The target was a PTS EIIA type-2 domain-containing protein from Bacillota, of a family associated with bacterial sugar uptake. Its site was a hydrophobic patch of helix and loops, edged with charged and polar residues.

Target sequence: MNDTLICDELCELDLDVRSTDEFFEVMSKKAKDLGYVTEQFLSAIKKREQDYPTALPVKPYPVAIPHSDPINIVKQFIAPVRLKNAISWCEMANNDSILSVQIVFLLGFKREEGHVEILQLLLQNFQNEDTMESLLKAATKEEFLEIVKQMEGL

Starting minibinder, 76 residues: DIKEELKELVKEFEEYVEKKYGFKDKEFLEVIKKLEKSRWAIIFLKAFLNRVKSGEEPKITFKNLEKYAEYFLEFD

Backbone model:
């Protein structure tokens, strides 16, 4: 029931970045300083996102789910982030498509097996338009994080 | 059932891209088999098919599809 993967200390509200590279630089430094990822995480996640973009055209707005190989993860996490302003993010499996993304879930899974169910639950919650609209409207980091923690099945 | 949902999504996806883009050779069948084995593929398939249902024509090349099918298997 209680989901320990949602990581309070990696949660950011209105993070002020202008590109995916800047997003990864800021978040990787924070995650490394807190002991969640290895030194190699930054270079790995930048390359993986370049090779395999992760923005999803879900409604009411697109969401990105960047992630790296498990070898770069020290402690598992889901880092929910709202950006201050939407930024350009390439669409998954559609490399000519650029989406305007403001909500990002940075994923740090240590084991590849067993995470499929968690990811599918996250995707099911992305289909709940009321929940996703509430994430955009949250006034505080605590409110934003509470909405994420109450997502069904997480 | 996640496995049954994946099979249904893959079938719907296969029919759309075959009709729309003409994918149909042996290499395509191998890609379809890979998608059916990867539960990660549900994320991509739902997003793609939701765009189709909304009246969009999501663009995908066979090379990108093949690339992502291999990618999804790495996470299963």
């Amino acid at each position: 029931m209680n989901d320990t993967l949602i990581c309070d200390e990696l949660c950011e509200l209105d993070l002020d970045v202008r590109s995916t590279d800047e997003f990864f630089e800021v978040m990787s430094k924070k995650a490394k300083d807190l002991g969640y990822v290895t030194e190699q995480f930054l270079s790995a996640i930048k390359k993986r996102e370049q090779d395999y973009p992760t923005a999803l055209p879900v409604k009411p707005y697109p969401v990105a789910i960047p992630h790296s190989d498990p070898i770069n993860i020290v402690k598992q996490f889901i880092a929910p982030v709202r950006l201050k302003n939407a930024i350009s993010w390439c669409e998954m499996a559609n490399n000519d498509s650029i989406l305007s993304v403001q909500i990002v879930f940075l994923l740090g899974f240590k084991r590849e097996e067993g995470h499929v169910e968690i990811l599918q639950l996250l995707l099911q919650n992305f289909q709940n338009e009321d929940t996703m609209e509430s994430l955009l409207k949250a006034a505080t980091k605590e409110e934003f994080l509470e909405i994420v923690k109450q997502m069904e099945g997480l | 059932d996640i496995k049954e949902e994946l099979k249904e999504l893959v079938k719907e996806f296969e029919e759309y891209v075959e009709k729309k883009y003409g994918f149909k050779d042996k290499e395509f069948l191998e890609v379809i088999k890979k998608l059916e084995k990867s539960r990660w593929a549900i994320i991509f398939l739902k997003a793609f098919l939701n765009r189709v249902k909304s009246g969009e024509e999501p663009k995908i090349t066979f090379k990108n599809l093949e690339k992502y099918a291999e990618y999804f298997l790495e996470f299963d």

The binder's third helix lay against target L56, I65, L119 and L123, and its fourth against target R48, Y52, H67, M92 and A93. Each round mutated the template, the best binder so far. All structures, and every verdict on whether binding rose, fell or held, came from computation rather than experiment.

## Round 1: E74D

E74D left predicted binding essentially unchanged. This helix 4 glutamate had only grazed target R48, so shortening it probably cost little, although the variant could not be placed reliably. The starting design remained the template.

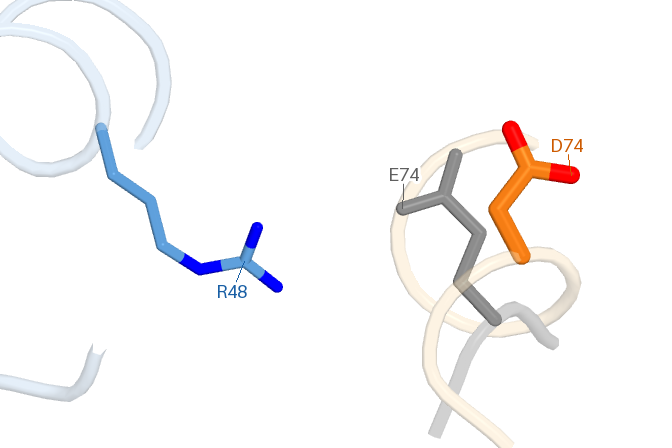
E74D beside target R48, with the old side chain gray, the new one orange and target residues blue. In every panel, a dashed line is a polar contact in that particular model; the text goes by what most predictions agree on, which may be fewer bonds.

## Round 2: I43W

With I43W, predicted binding was reduced. The helix 3 isoleucine had nestled among target L56, I65, L119 and L123. No trustworthy pose emerged, but tryptophan was plausibly too bulky for that hollow.

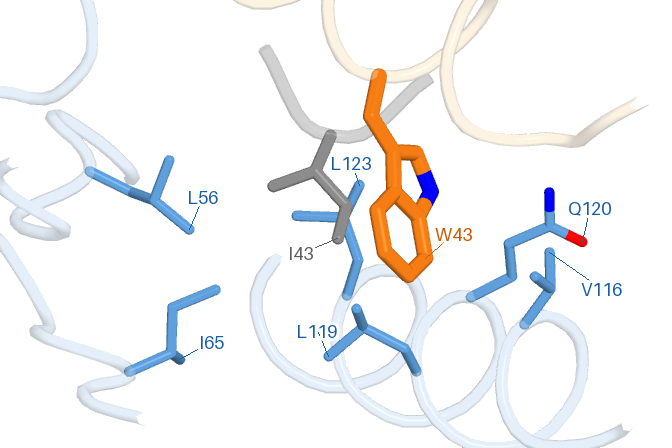
I43W laid onto the earlier pose, among target L56, I65, L119 and L123.

## Round 3: I2L, I42L, K59R, Y68F

Together, I2L, I42L, K59R and Y68F reduced predicted binding and left the pose uncertain. The isoleucines had rested on target E117 and Q120, and binder K59 had a backbone hydrogen bond to target N94. Phenylalanine lacked the hydroxyl with which binder Y68 could bond to the backbone of target P53 and A93, but no single mutation could be blamed.

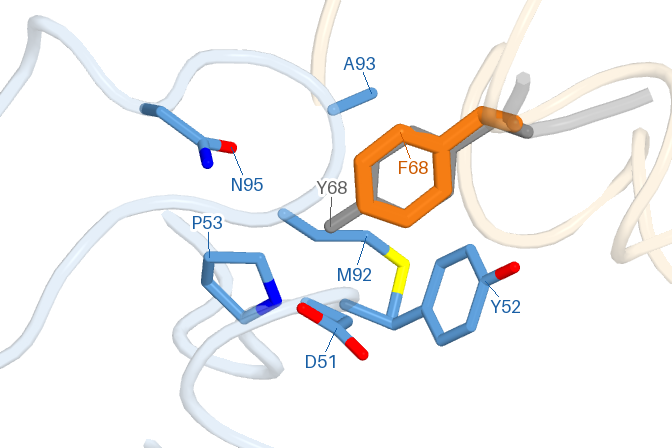
Y68F near target Y52, P53, M92 and A93.

## Round 4: R39V, F44Y, R51E, K67N

Predicted binding was also reduced by R39V, F44Y, R51E and K67N, with no dependable pose. The original residues had met target V116, A93, E91 and D51, respectively. R51E was one suspect, since it replaced the salt-bridge partner of target E91 with a like charge.

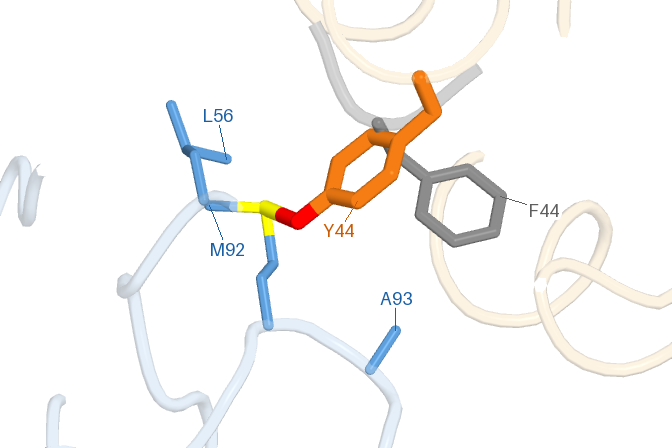
F44Y near target L56, M92 and A93.

## Round 5: K46A, A47R, Y68W, F72W

The combination of K46A, A47R, Y68W and F72W reduced predicted binding. It trimmed a side chain that had leaned on target L123, put a charge near target L56 and P57, and enlarged both rings touching target M92. Crowding was possible, but the geometry was unresolved.

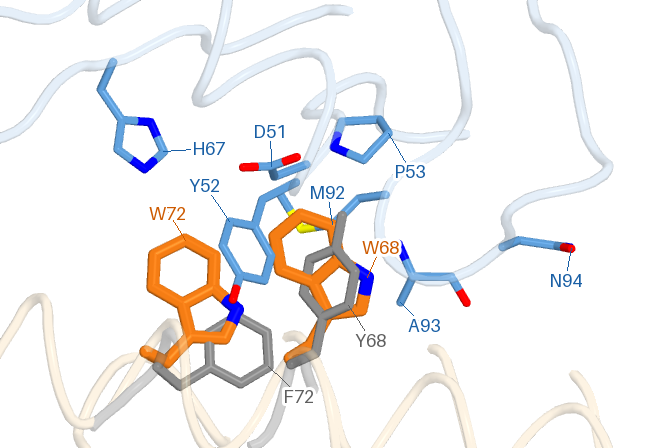
Y68W and F72W near target Y52, H67, M92 and A93.

## Round 6: R39K, A47V, Y71E, F75E

For R39K, A47V, Y71E and F75E, predicted binding was again reduced. Binder Y71 and F75 had both lain against target R48 and H67. Losing those rings may have outweighed any attraction between glutamate and arginine, though the uncertain pose and the accompanying helix 3 mutations left this open.

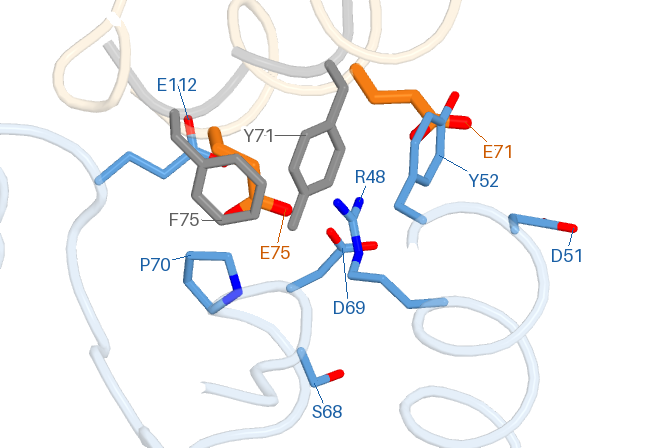
Y71E and F75E laid onto the earlier pose, near target R48, Y52 and P70.

## Round 7: E14K

E14K left predicted binding about the same. Neither side chain at this helix 1 position touched the target consistently, which probably made the charge reversal harmless. The template was still the starting design.

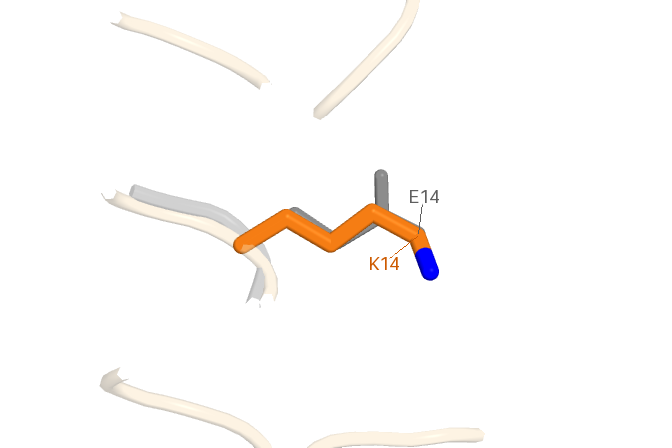
E14K, with no target residue close enough to draw.

## Round 8: I43V, A47V, K59R, F72R

With I43V, A47V, K59R and F72R, predicted binding was greatly improved, and all four entered the template. Binder A47 had scarcely reached target L56 and P57, whereas valine packed against both, plus target V58 and L123. The smaller V43 kept target L56 and L119 but gave up I65 and L123. Helix 3 may thus have fitted the hydrophobic patch more evenly.

Binder R59 retained the backbone bond to target N94, R72 left target M92 and brushed R48, and binder Y68 lost its backbone hydrogen bonds and its packing on target Y52. No mutation could take sole credit, and A47V and K59R had each appeared in a losing combination.

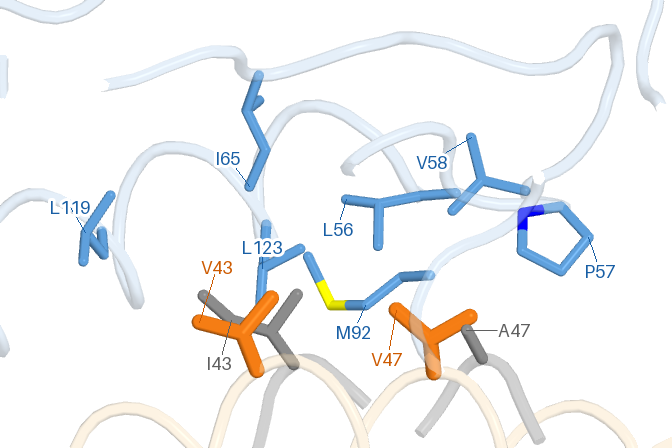
I43V and A47V among target L56, P57, V58, L119 and L123.

## Round 9: Y68W

Y68W sharply reduced predicted binding. Tyrosine had packed on target M92 and A93, while tryptophan held only A93. Elsewhere, binder F44 gained target M92, but V43 lost target L119, Y71 lost target R48, and the bond to target N94 disappeared. The larger ring seemed to unsettle the wider interface.

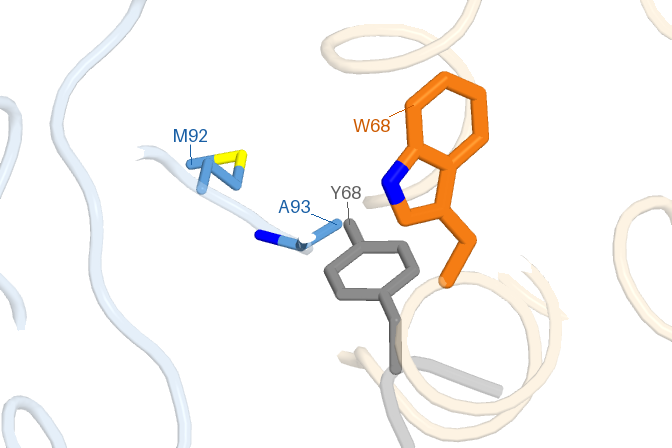
Y68W beside target M92 and A93.

## Round 10: V47A, E56D, E70L, Y71W

A large reduction in predicted binding followed V47A, E56D, E70L and Y71W, and no convincing pose was found. Binder E70 had made no steady contact. The other mutations shrank the valine on the hydrophobic patch, shortened the salt-bridge partner of target K59, and enlarged the ring against target R48 and Y52. Any of these might have contributed.

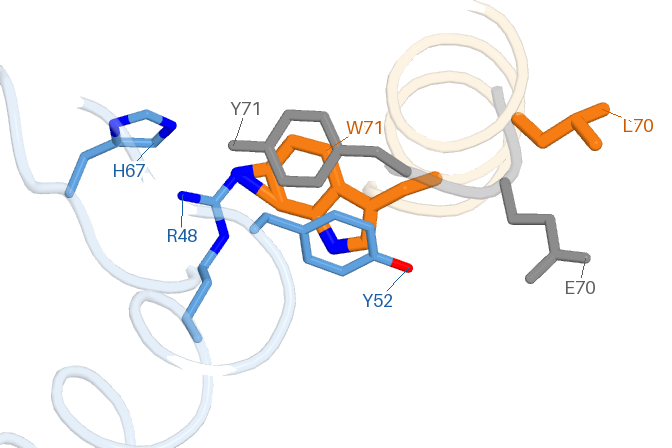
Y71W and E70L, with target R48, Y52 and H67.

## Round 11: R51E, S54L, Y68F, L73Y

R51E, S54L, Y68F and L73Y left predicted binding much reduced and the pose in doubt. Binder S54 and L73 had made little or no contact, while Y68 had covered target M92 and A93. As in round 4, reversing the charge opposite target E91 was a plausible but unisolated cause.

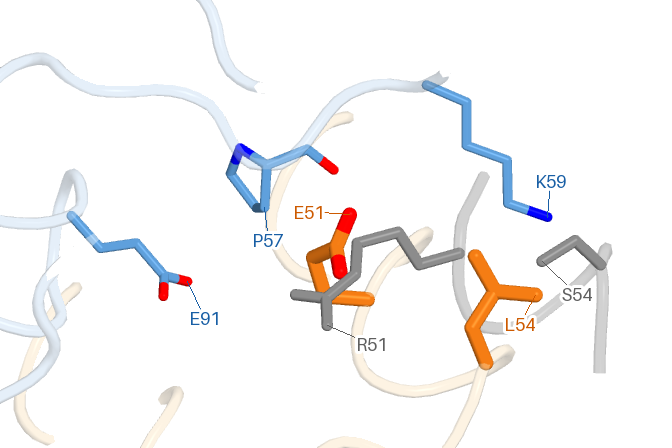
R51E and S54L laid onto the earlier pose, near target P57, K59 and E91.

## Round 12: R59K

Restoring the original lysine through R59K improved predicted binding, and this variant became the template. Both loop residues made the same backbone hydrogen bond to target N94, so the local contacts did not explain the gain. Farther away, binder F75 gained packing on target P70.

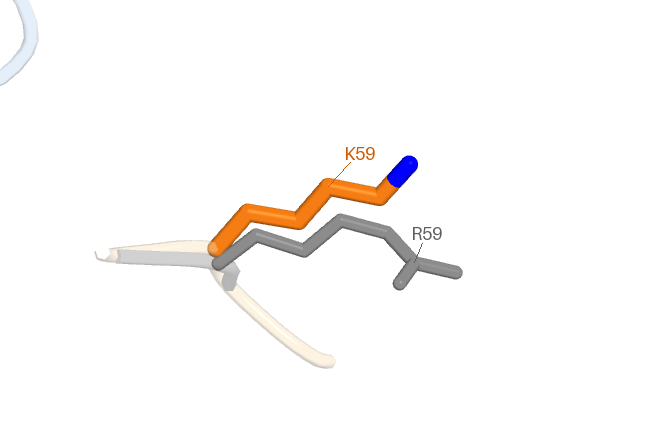
R59K, with no target residue near enough to show.

## Round 13: Y68W

On the new template, Y68W again greatly reduced predicted binding, this time without a reliable pose. The repeat suggested that the space beside target M92 and A93 suited tyrosine better than the broader indole.

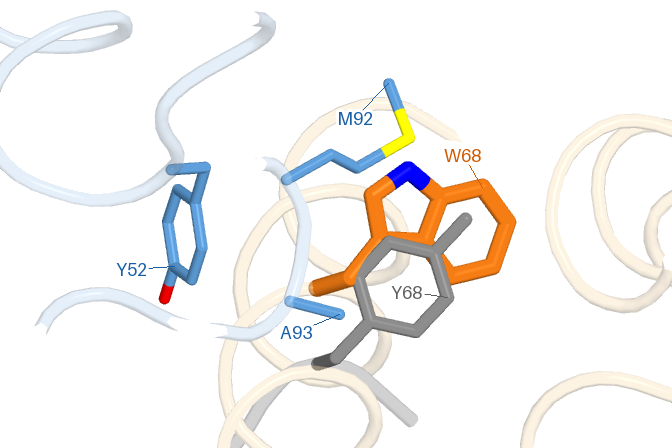
Y68W laid onto the earlier pose, near target Y52, M92 and A93.

## Round 14: Y71E

Predicted binding was strongly reduced by Y71E alone. The tyrosine had packed on target R48 and Y52 and hydrogen-bonded to R48. The variant's placement was unclear, but a negative charge apparently could not replace that aromatic surface.

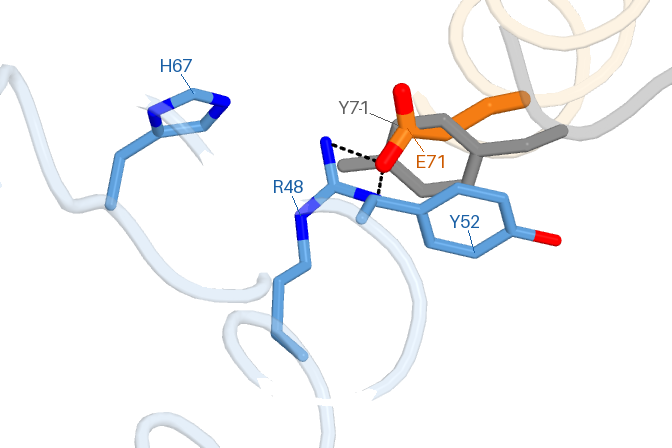
Y71E near target R48, Y52 and H67.

## Round 15: T61S

T61S reduced predicted binding. The loop threonine had no steady contact, whereas serine made a backbone hydrogen bond to target N94, and binder V43 and N64 gained contacts too. However, binder I60 lost target A93, and F75 lost target R48 and P70. That packing may have been worth more than the additions.

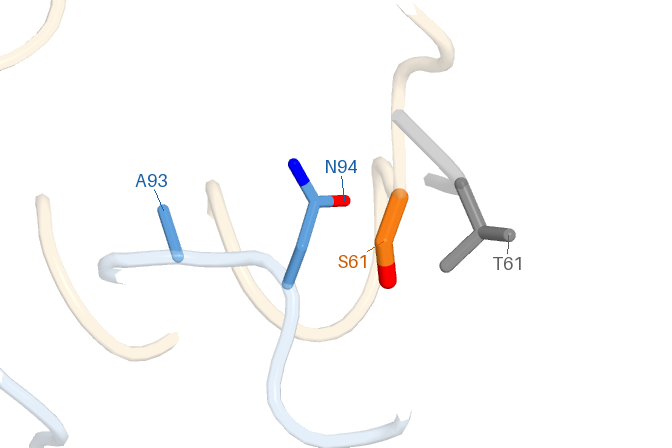
T61S beside target A93 and N94.

## Round 16: R39V, K59Y, N64K, Y71W

Combining R39V, K59Y, N64K and Y71W greatly reduced predicted binding. Binder R39 had only skimmed target E113 and V116, while binder K59 and N64 both met target N94, and Y71 engaged target R48 and Y52. Without a credible pose, the effects could not be separated.

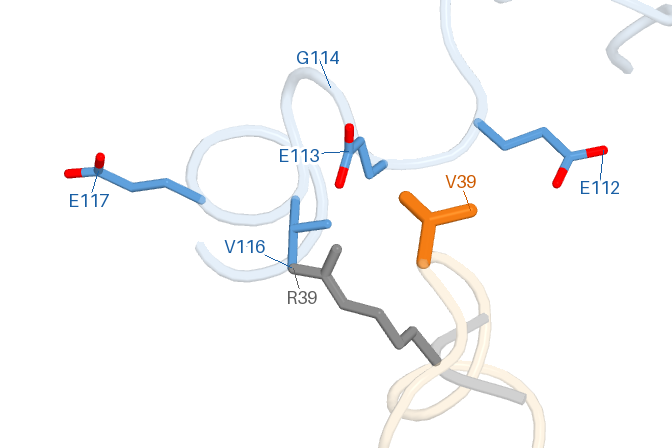
R39V near target E113, V116 and E117.

## Round 17: W40Y

With W40Y, predicted binding was markedly reduced, and the binder shifted. Tryptophan in helix 3 had spanned target H67, F109 and L119, whereas tyrosine lay on target L119, Q120 and L123. Binder R39 and F44 found new contacts, but helix 1 lost its hold on target V116, E117 and Q120. The large indole probably helped fix the binder's position.

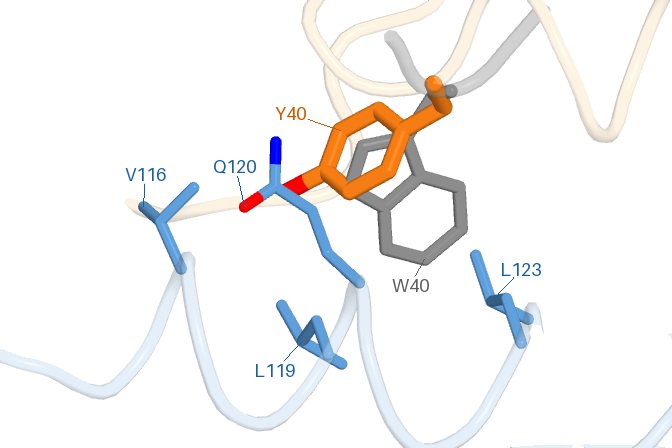
W40Y with the old binder laid onto the new pose, near target V116, L119, Q120 and L123.

## What the predictions favored

The best design came from round 12. It differed from the start by I43V, A47V and F72R, with a confidently modelled interface and greatly improved predicted binding.

Final sequence: DIKEELKELVKEFEEYVEKKYGFKDKEFLEVIKKLEKSRWAIVFLKVFLNRVKSGEEPKITFKNLEKYAEYRLEFD

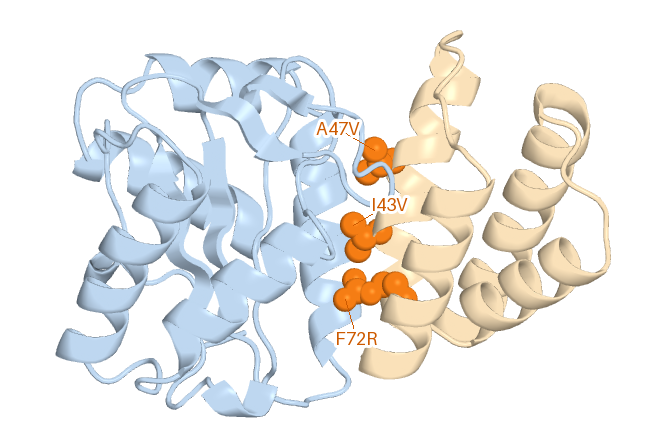
The final complex, with the target pale blue, the binder pale orange and the changed side chains as orange spheres.

On helix 3, the predictions favored tryptophan at binder position 40, against target H67, F109 and L119, and compact hydrophobic residues at 43 and 47, over target L56, P57, V58, L119 and L123. On helix 4, they favored tyrosine at 68, against target M92 and A93, and at 71, against target R48 and Y52. In the connecting loop, lysine did better than arginine at 59, and threonine better than serine at 61.

Binder F75 on target R48 and P70, and the salt bridges from binder R51 to target E91 and binder E56 to target K59, looked worth keeping, though none was tested alone. Binder R72 had uncertain value, bonding to target H67 but sitting near the like charge of target R48. The predictions argued against tryptophan at 43 or 68, tyrosine at 40, and glutamate in place of the ring at 71.